The target was single-stranded DNA-binding protein from Weeksellaceae.

Target sequence: MNTIVGRITRNAEISVLKNDRQVVNFSVAINDSYKTKQGERRELTTYYNCSYWISPNVAKILTKGTVVELTGRASSSAWIGKDGEIRSGLNFHTSYIQVYGGVRNVESEPKQNATQESNNPFADDTDDDLPF

Starting binder sequence: SKEEIAKEYDAFIDAHTEMNALFVKLIMAEMAKNGGKDSPIAKYLAEGLEKMNELYEEMVGIFEELLNQ

In silico complex, binder last:
């Protein structure tokens, strides 16, 4: 079991698989930084393709920019993209989600909406080929 | 028991990672023989990889459900 902390890059989506199971898919970015020999600060970003199977209702709180702590299992996989290129990515099969740093708390507090981002579905859904 | 399921889940993830890497190696080797061009064998292997990834996701969903009851 592993724990990762990062920021959701686009609103979570619910997919229905061939076996009728539902999965919540979302992407998490983890930023890291380092210093070059010239003293410049550089950044690295790692992306995880995250899945959550336990409750589809969680998708509504997993919005772009939300900071989350995920507990689960990391893996990697490769596929052939639509352009015929070999692609690979990191997966995170999530067992537990903790939301941080926002008003996107699902508890019964009435102070929401102040920081909610627009839902913008223009991002290419690269998971159409595979539901992970 | 949930401990046995968790152990099998971890083993399944590891096995998929190894099979996934093998398929990629085979596709790359086949394409290299054709000077980077696609081939019927490389296409067949790519279809197999796609199907393996589909089964993997279905099995992950089953394992997650079993561990959660």
């Amino acid at each position: 079991m592993n724990t990762i902390v990062g920021r959701i890059t686009r609103n979570a989506e619910i997919s229905v698989l061939k076996n009728d199971r539902q999965v919540v898919n979302f992407s998490v970015a983890i930023n890291d930084s380092y210093k070059t020999k010239q003293g410049e600060r550089r950044e690295l970003t790692t992306y995880y393709n995250c899945s959550y199977w336990i409750s589809p209702n969680v998708a509504k709180i997993l919005t772009k920019g939300t900071v989350v702590e995920l507990t689960g299992r990391a893996s990697s996989s490769a596929w052939i993209g639509k352009d015929g290129e070999i692609r690979s990515g990191l997966n995170f099969h999530t067992s537990y989600i903790q939301v941080y740093g926002g008003v996107r708390n699902v508890e019964s507090e009435p102070k929401q909406n102040a920081t909610q981002e627009s839902n913008n579905p223009f991002a290419d859904d690269t998971d159409d080929d595979l539901p992970f | 028991s949930k401990e046995e399921i968790a152990k099998e889940y971890d083993a399944f993830i590891d096995a998929h990672t190894e099979m996934n890497a093998l398929f990629v190696k085979l596709i790359m080797a086949e394409m290299a023989k054709n000077g980077g061009k696609d081939s019927p064998i490389a296409k067949y292997l790519a279809e197999g990889l796609e199907k393996m990834n589909e089964l993997y996701e279905e099995m992950v969903g089953i394992f997650e459900e079993l561990l959660n009851q």

All structures and binding effects described here were computed, and none was measured.

## Candidate 1

Editing the binder from M to K at position 28 and I to V at position 62 was predicted to boost binding. On helix 1, K28 lay against target I86 as methionine had, while position 62 on helix 2 still only grazed target R21. The contacts did not explain the gain. This candidate became the incumbent.

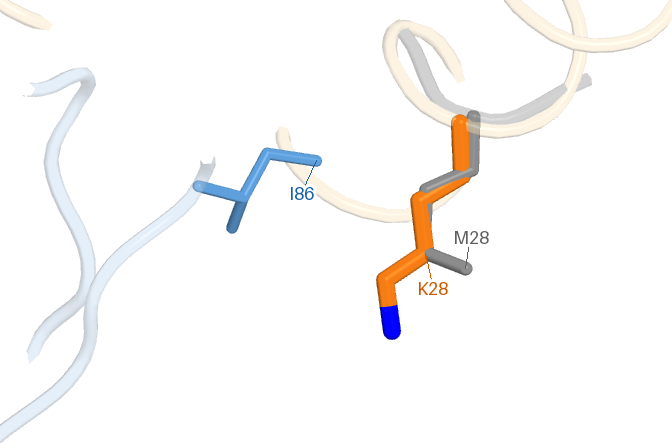
M to K at position 28 beside target I86, with the old side chain gray, the new one orange and target residues blue. Each close-up shows one of several predicted models, with close polar atoms joined by dashes; the discussion ignores those that don't recur across predictions.

## Candidate 2

With A to V at position 46 and V to L at position 60, both on helix 2, the design ranked lower than the incumbent. The longer L60 reached target W53 as well as H93, but V46 lost alanine's contact with target I80, and binder V24 left target I86. Those hydrophobic losses may have outweighed the gain.

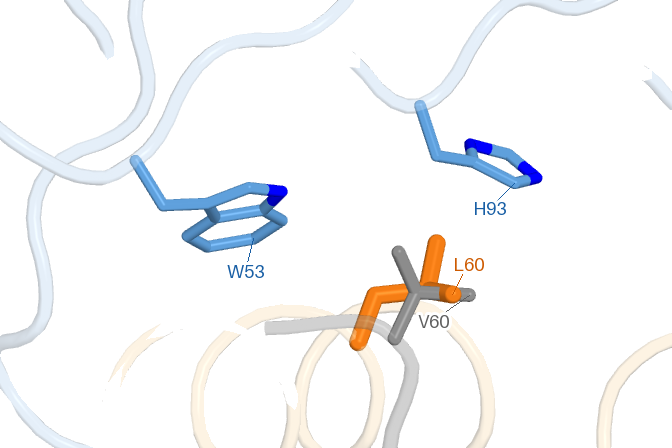
V to L at position 60, with target W53 and H93.

## Candidate 3

E to D at position 58 and V to N at position 60 made a far poorer predicted binder. The shorter D58 lost the salt bridge to target K18, and N60 replaced valine's nonpolar contact with target H93 by a hydrogen bond. That bond may not have repaid the cost of burying an amide, though either edit could have been responsible.

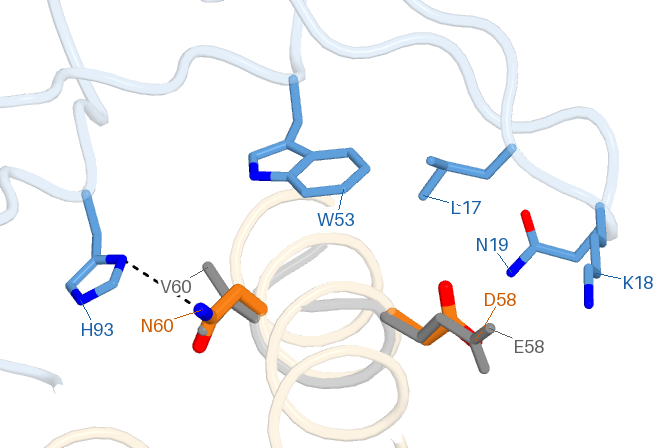
V to N at position 60 and E to D at position 58, with target L17, K18, N19, W53 and H93.

## Candidate 4

The pairing of Y to E at position 9 and E to H at position 64 was predicted to diminish binding. The tyrosine ring had rested against target R73, whereas E9 found no lasting partner. H64 touched target W53 and H93 but lacked glutamate's hydrogen bond to target S95. A new salt bridge from binder D14 to target R73 apparently did not compensate.

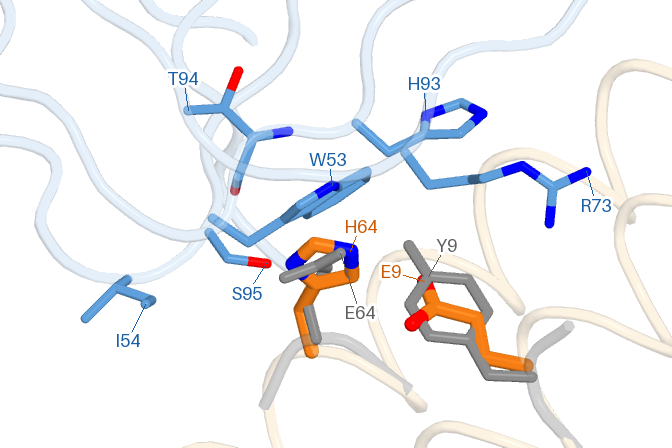
E to H at position 64 and Y to E at position 9, with target W53, R73, H93 and S95.

## Candidate 5

A much weaker binder was expected from I to V at position 13 and E to Q at position 64. V13 stayed against target R73. Q64 gave up target W53 and S95, hydrogen bonding to the backbone of target H93 and T94 instead. Glutamine is close to glutamate in size, so the missing charge may have mattered, as may the shorter side chain at 13.

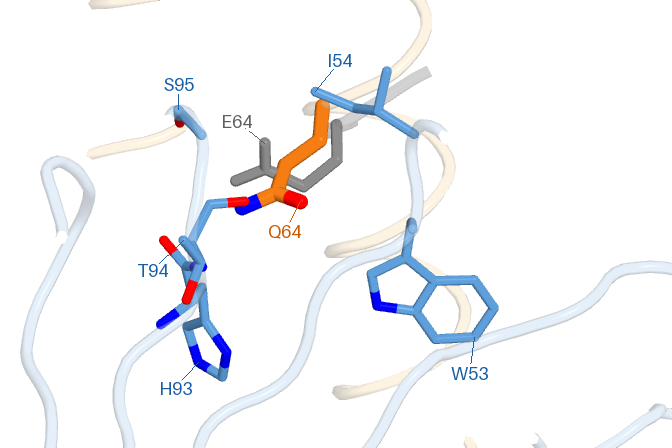
E to Q at position 64, with target W53, H93, T94 and S95.

## Candidate 6

D to E at position 10 and E to A at position 50 left predicted binding about the same. The longer E10 preserved the salt bridge to target R73, and binder E50 had only brushed target I80, so trimming it probably cost little. Neither edit was carried forward.

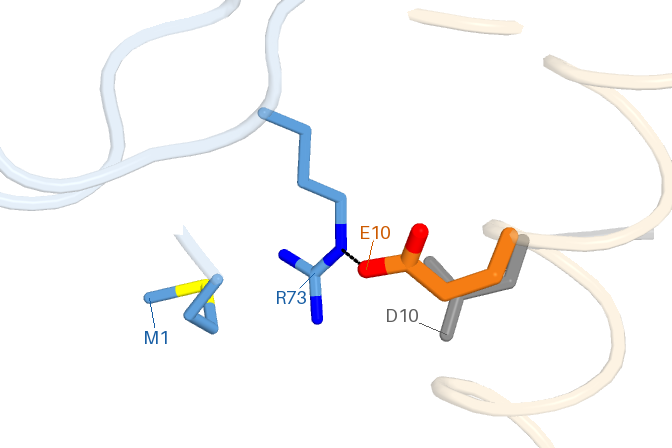
D to E at position 10, with target M1 and R73.

## Candidate 7

Combining E to W at position 64 with E to Q at position 65 was predicted to diminish binding greatly. In the incumbent, E64 contacted target W53 and S95, and E65 formed a salt bridge with target R21. The candidate could not be placed reliably on the target, leaving its contacts unknown. Added bulk and the loss of both charges were plausible causes.

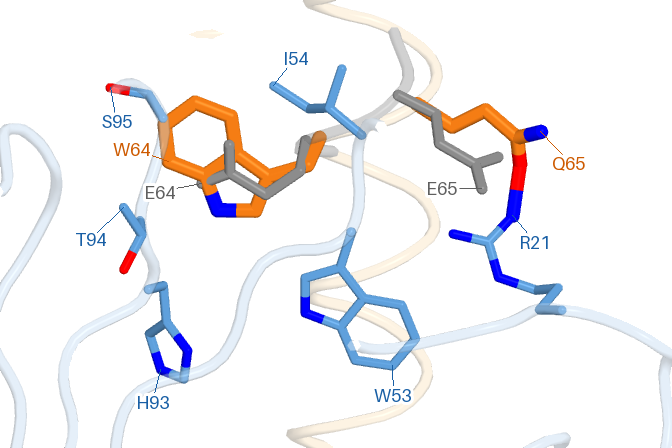
E to W at position 64 and E to Q at position 65, with target R21, W53, H93 and S95.

## Candidate 8

E to F at position 57 and N to H at position 68 gave a better predicted binder. E57 had scarcely reached target W53, whereas F57 settled against target N91 and H93. Near the end of helix 2, H68 kept asparagine's contact with target I54. The phenyl ring may have covered this surface better than an acid could, although its effect was not isolated. Both edits entered the incumbent.

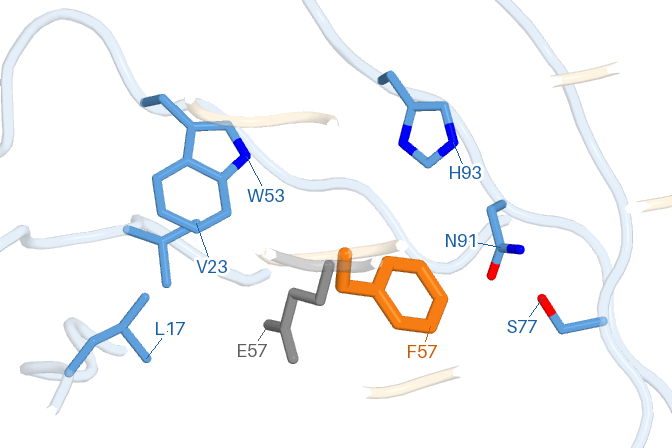
E to F at position 57, with target L17, V23, W53, N91 and H93.

## Candidate 9

The design carrying A to D at position 6 and G to V at position 61 ranked far lower. D6 gained a salt bridge to target R73. V61 met target L17, but the hydrogen bond from glycine's backbone to target R21 disappeared. A branched side chain here may have blocked the arginine's approach to helix 2.

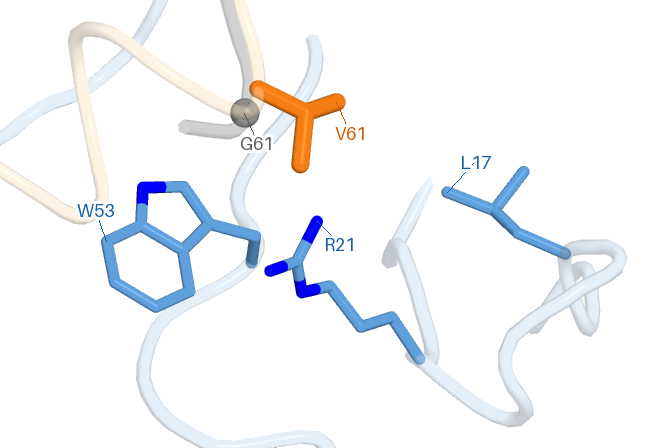
G to V at position 61, with target L17, R21 and W53.

## Candidate 10

After V to I at position 24 and L to A at position 49, the design ranked about level with the incumbent, which stayed. I24 extended beyond target I86 to A78, W79 and I80, while A49 lost leucine's contact with target A78. Hydrogen bonds from binder N53 to target A78 and binder Y56 to target S75 also went, so gains and losses may have cancelled.

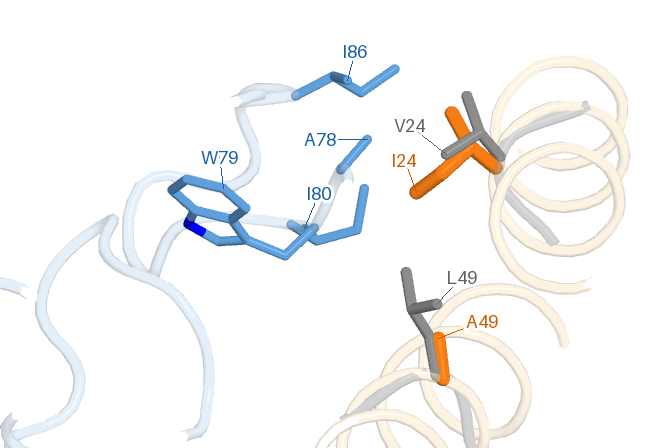
V to I at position 24 and L to A at position 49, with target A78, W79, I80 and I86 and the old binder overlaid on the new pose.

## Candidate 11

With N to M at position 20 and E to S at position 64, the candidate was predicted to bind far worse. M20 lay along target S77 and A78 without asparagine's hydrogen bond to the A78 backbone. S64 still touched target W53 but no longer bonded to target S95. Each edit removed a hydrogen bond that simple contact may have been unable to replace.

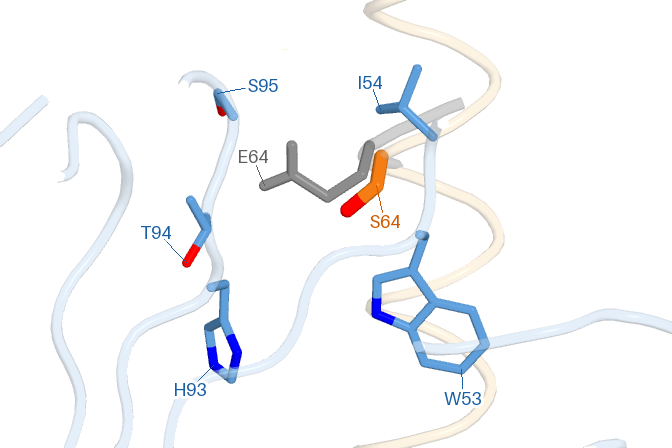
E to S at position 64, with target W53, H93 and S95.

## Candidate 12

I to S at position 13 and K to Q at position 37 were expected to make a weaker binder. Isoleucine had leaned on target R73, while the small S13 only skimmed that strand. In the binder's loop, Q37 lost lysine's contact with target G84. Thinner coverage at either site could have accounted for the drop.

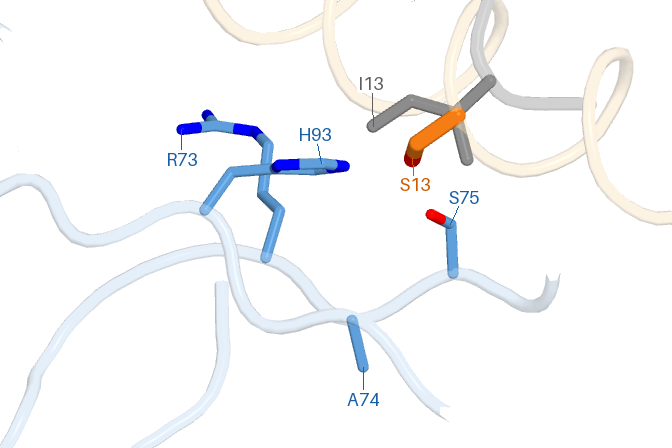
I to S at position 13, with target R73, A74, S75 and H93.

## Candidate 13

Predicted binding was sharply diminished by I to V at position 27 together with E to L at position 64. V27 retained the contact with target I80. L64 sat against target H93, without glutamate's contact with target W53 or its hydrogen bond to S95. This suggested that position 64 needed more than a hydrophobic surface.

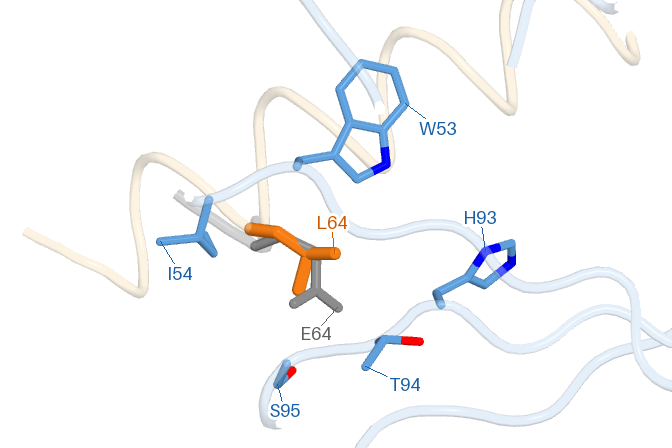
E to L at position 64, with target W53, H93 and S95.

## Candidate 14

Y to F at position 9 and V to E at position 60 ranked far below the incumbent. F9 kept target R73 and added H93. E60 hydrogen bonded to target S51 and remained against H93, but binder Y56 and F57 both lost that histidine. The longer, charged side chain may have crowded out its aromatic neighbours.

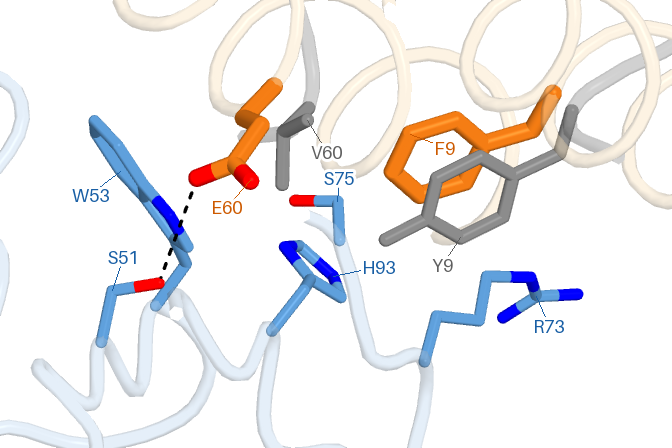
V to E at position 60 and Y to F at position 9, with target S51, W53, R73 and H93.

## Candidate 15

A far poorer predicted binder came from N to R at position 20 and A to L at position 46. N20 had bonded to the backbone of target A78, and A46 had nestled against target I80. Both replacements were larger and may not have fitted, but no dependable model of the complex emerged to show this.

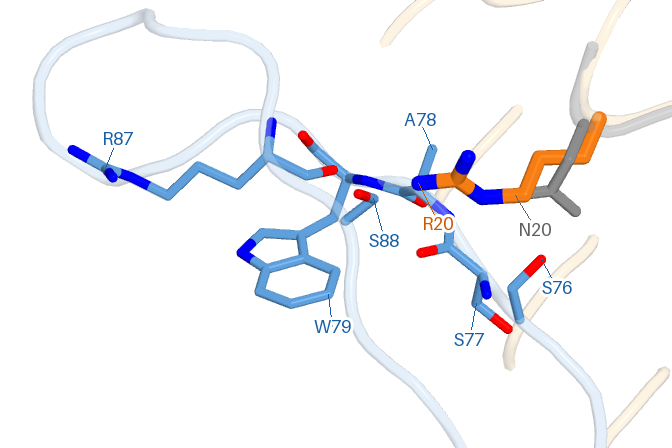
N to R at position 20, overlaid on the incumbent's pose, with target S76, S77, A78 and W79.

## Candidate 16

K to A at position 28 and K to R at position 37 were predicted to have little effect on binding. A28 largely withdrew from target I86, while R37 kept target G84 and added a hydrogen bond to the backbone of target D83. Either the changes offset each other or neither mattered much. The incumbent was retained.

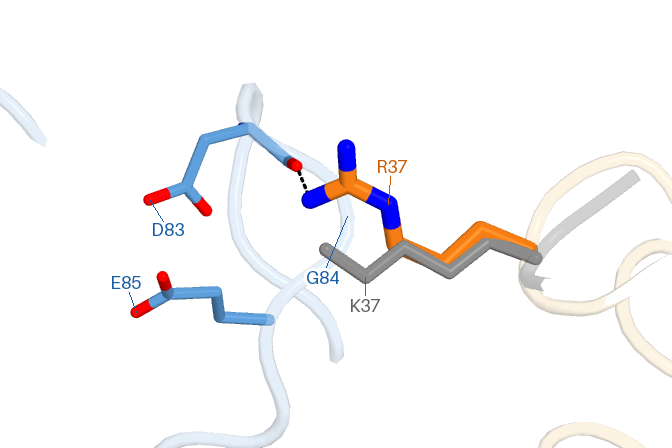
K to R at position 37, with target D83, G84 and E85.

## Candidate 17

The candidate with T to N at position 17 and V to S at position 60 was predicted to bind better. Threonine had only grazed target S76, but N17 hydrogen bonded to its backbone and rested against target S75. S60 stayed on target H93, and binder F57 shifted from target N91 and H93 to V23 and S51. The added bond, the room left by serine, or both may have helped. This design became the incumbent.

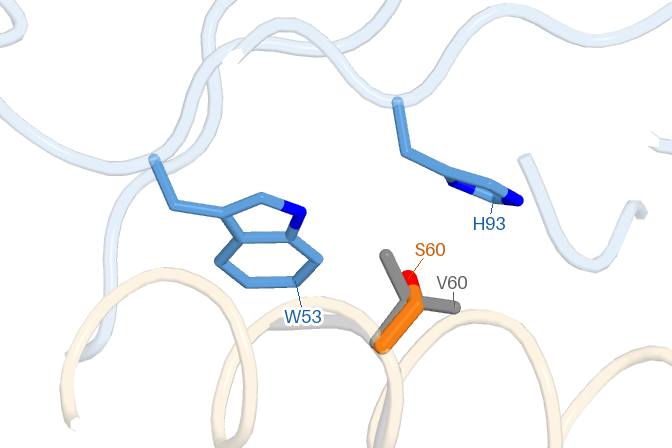
V to S at position 60, with target W53 and H93.

## Candidate 18

N to M at position 20 with K to M at position 28 ranked much lower. M28 touched target I86 as lysine had. M20 spread over target S76, S77 and A78 but lost the bond to the A78 backbone, and binder H16 lost its hydrogen bonds to target S76 and S77. A nonpolar side chain seemed to disrupt the polar pairing along this strand.

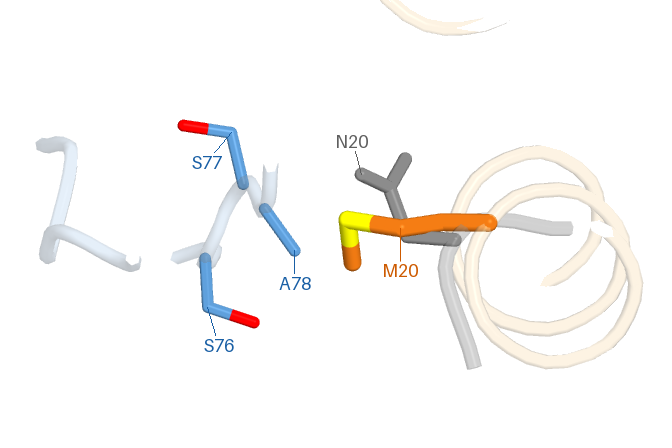
N to M at position 20, with target S76, S77 and A78.

## Candidate 19

F to L at position 57 and E to M at position 64 were expected to yield a far weaker binder. F57 had covered target V23, S51, W53 and F132, of which leucine kept only W53. M64 remained against target W53 and H93 but lost the hydrogen bond to S95. Either loss could have contributed, and the incumbent stood.

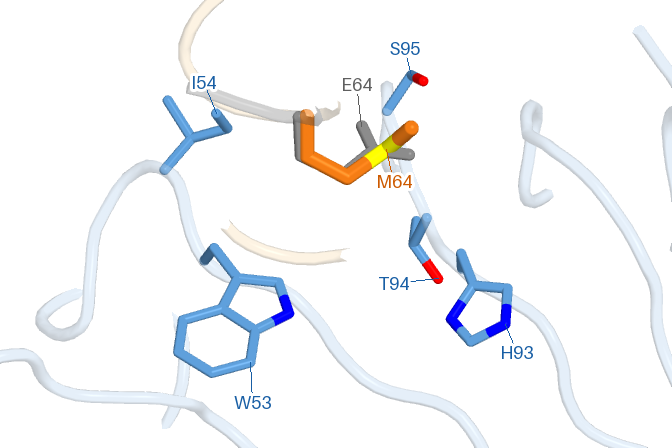
E to M at position 64, with target W53, H93 and S95.

## Final design

Candidate 17 was the best overall and ranked far higher than the starting binder. It carried the edits of candidates 1, 8 and 17, giving binder residues N17, K28, F57, S60, V62 and H68, and its interface was predicted with confidence.

Final binder sequence: SKEEIAKEYDAFIDAHNEMNALFVKLIKAEMAKNGGKDSPIAKYLAEGLEKMNELYFEMSGVFEELLHQ

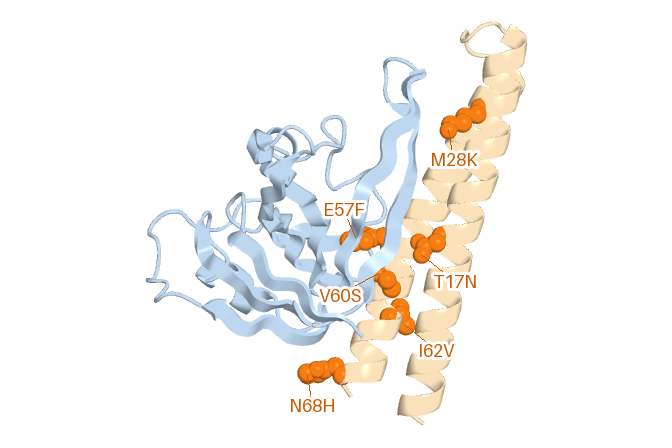
The final complex, with the target pale blue, the binder pale orange and side chains that differ from the start as orange spheres.

## What the predictions favored

Because edits came in pairs, preferences at single positions were inferences. On helix 1, the predictions favored polar side chains able to bond to the target's strand backbone: binder H16 and N17 at target S76, and binder N20 at target A78. Around target R73 they favored an aromatic ring at binder position 9, either acid at 10 and isoleucine at 13. Nonpolar binder residues V24, I27, A46 and L49 covered the patch formed by target A78, I80 and I86.

On helix 2, binder N53 bonded to the backbone of target A78, and binder Y56 to target S75 and H93. The predictions favored an aromatic side chain at 57 against target V23 and W53, a small one at 60 beside target H93, and glycine at 61 near target R21. They also favored glutamate at 64, bonded to target S95, while binder E65 paired with target R21 and binder H68 met target I54.

The main things to avoid were replacing binder E64 or N20, since every candidate that did so ranked lower, and adding bulk at binder positions 46, 60 or 61. Extra nonpolar contact generally did not improve predicted binding when it came at the expense of an established hydrogen bond.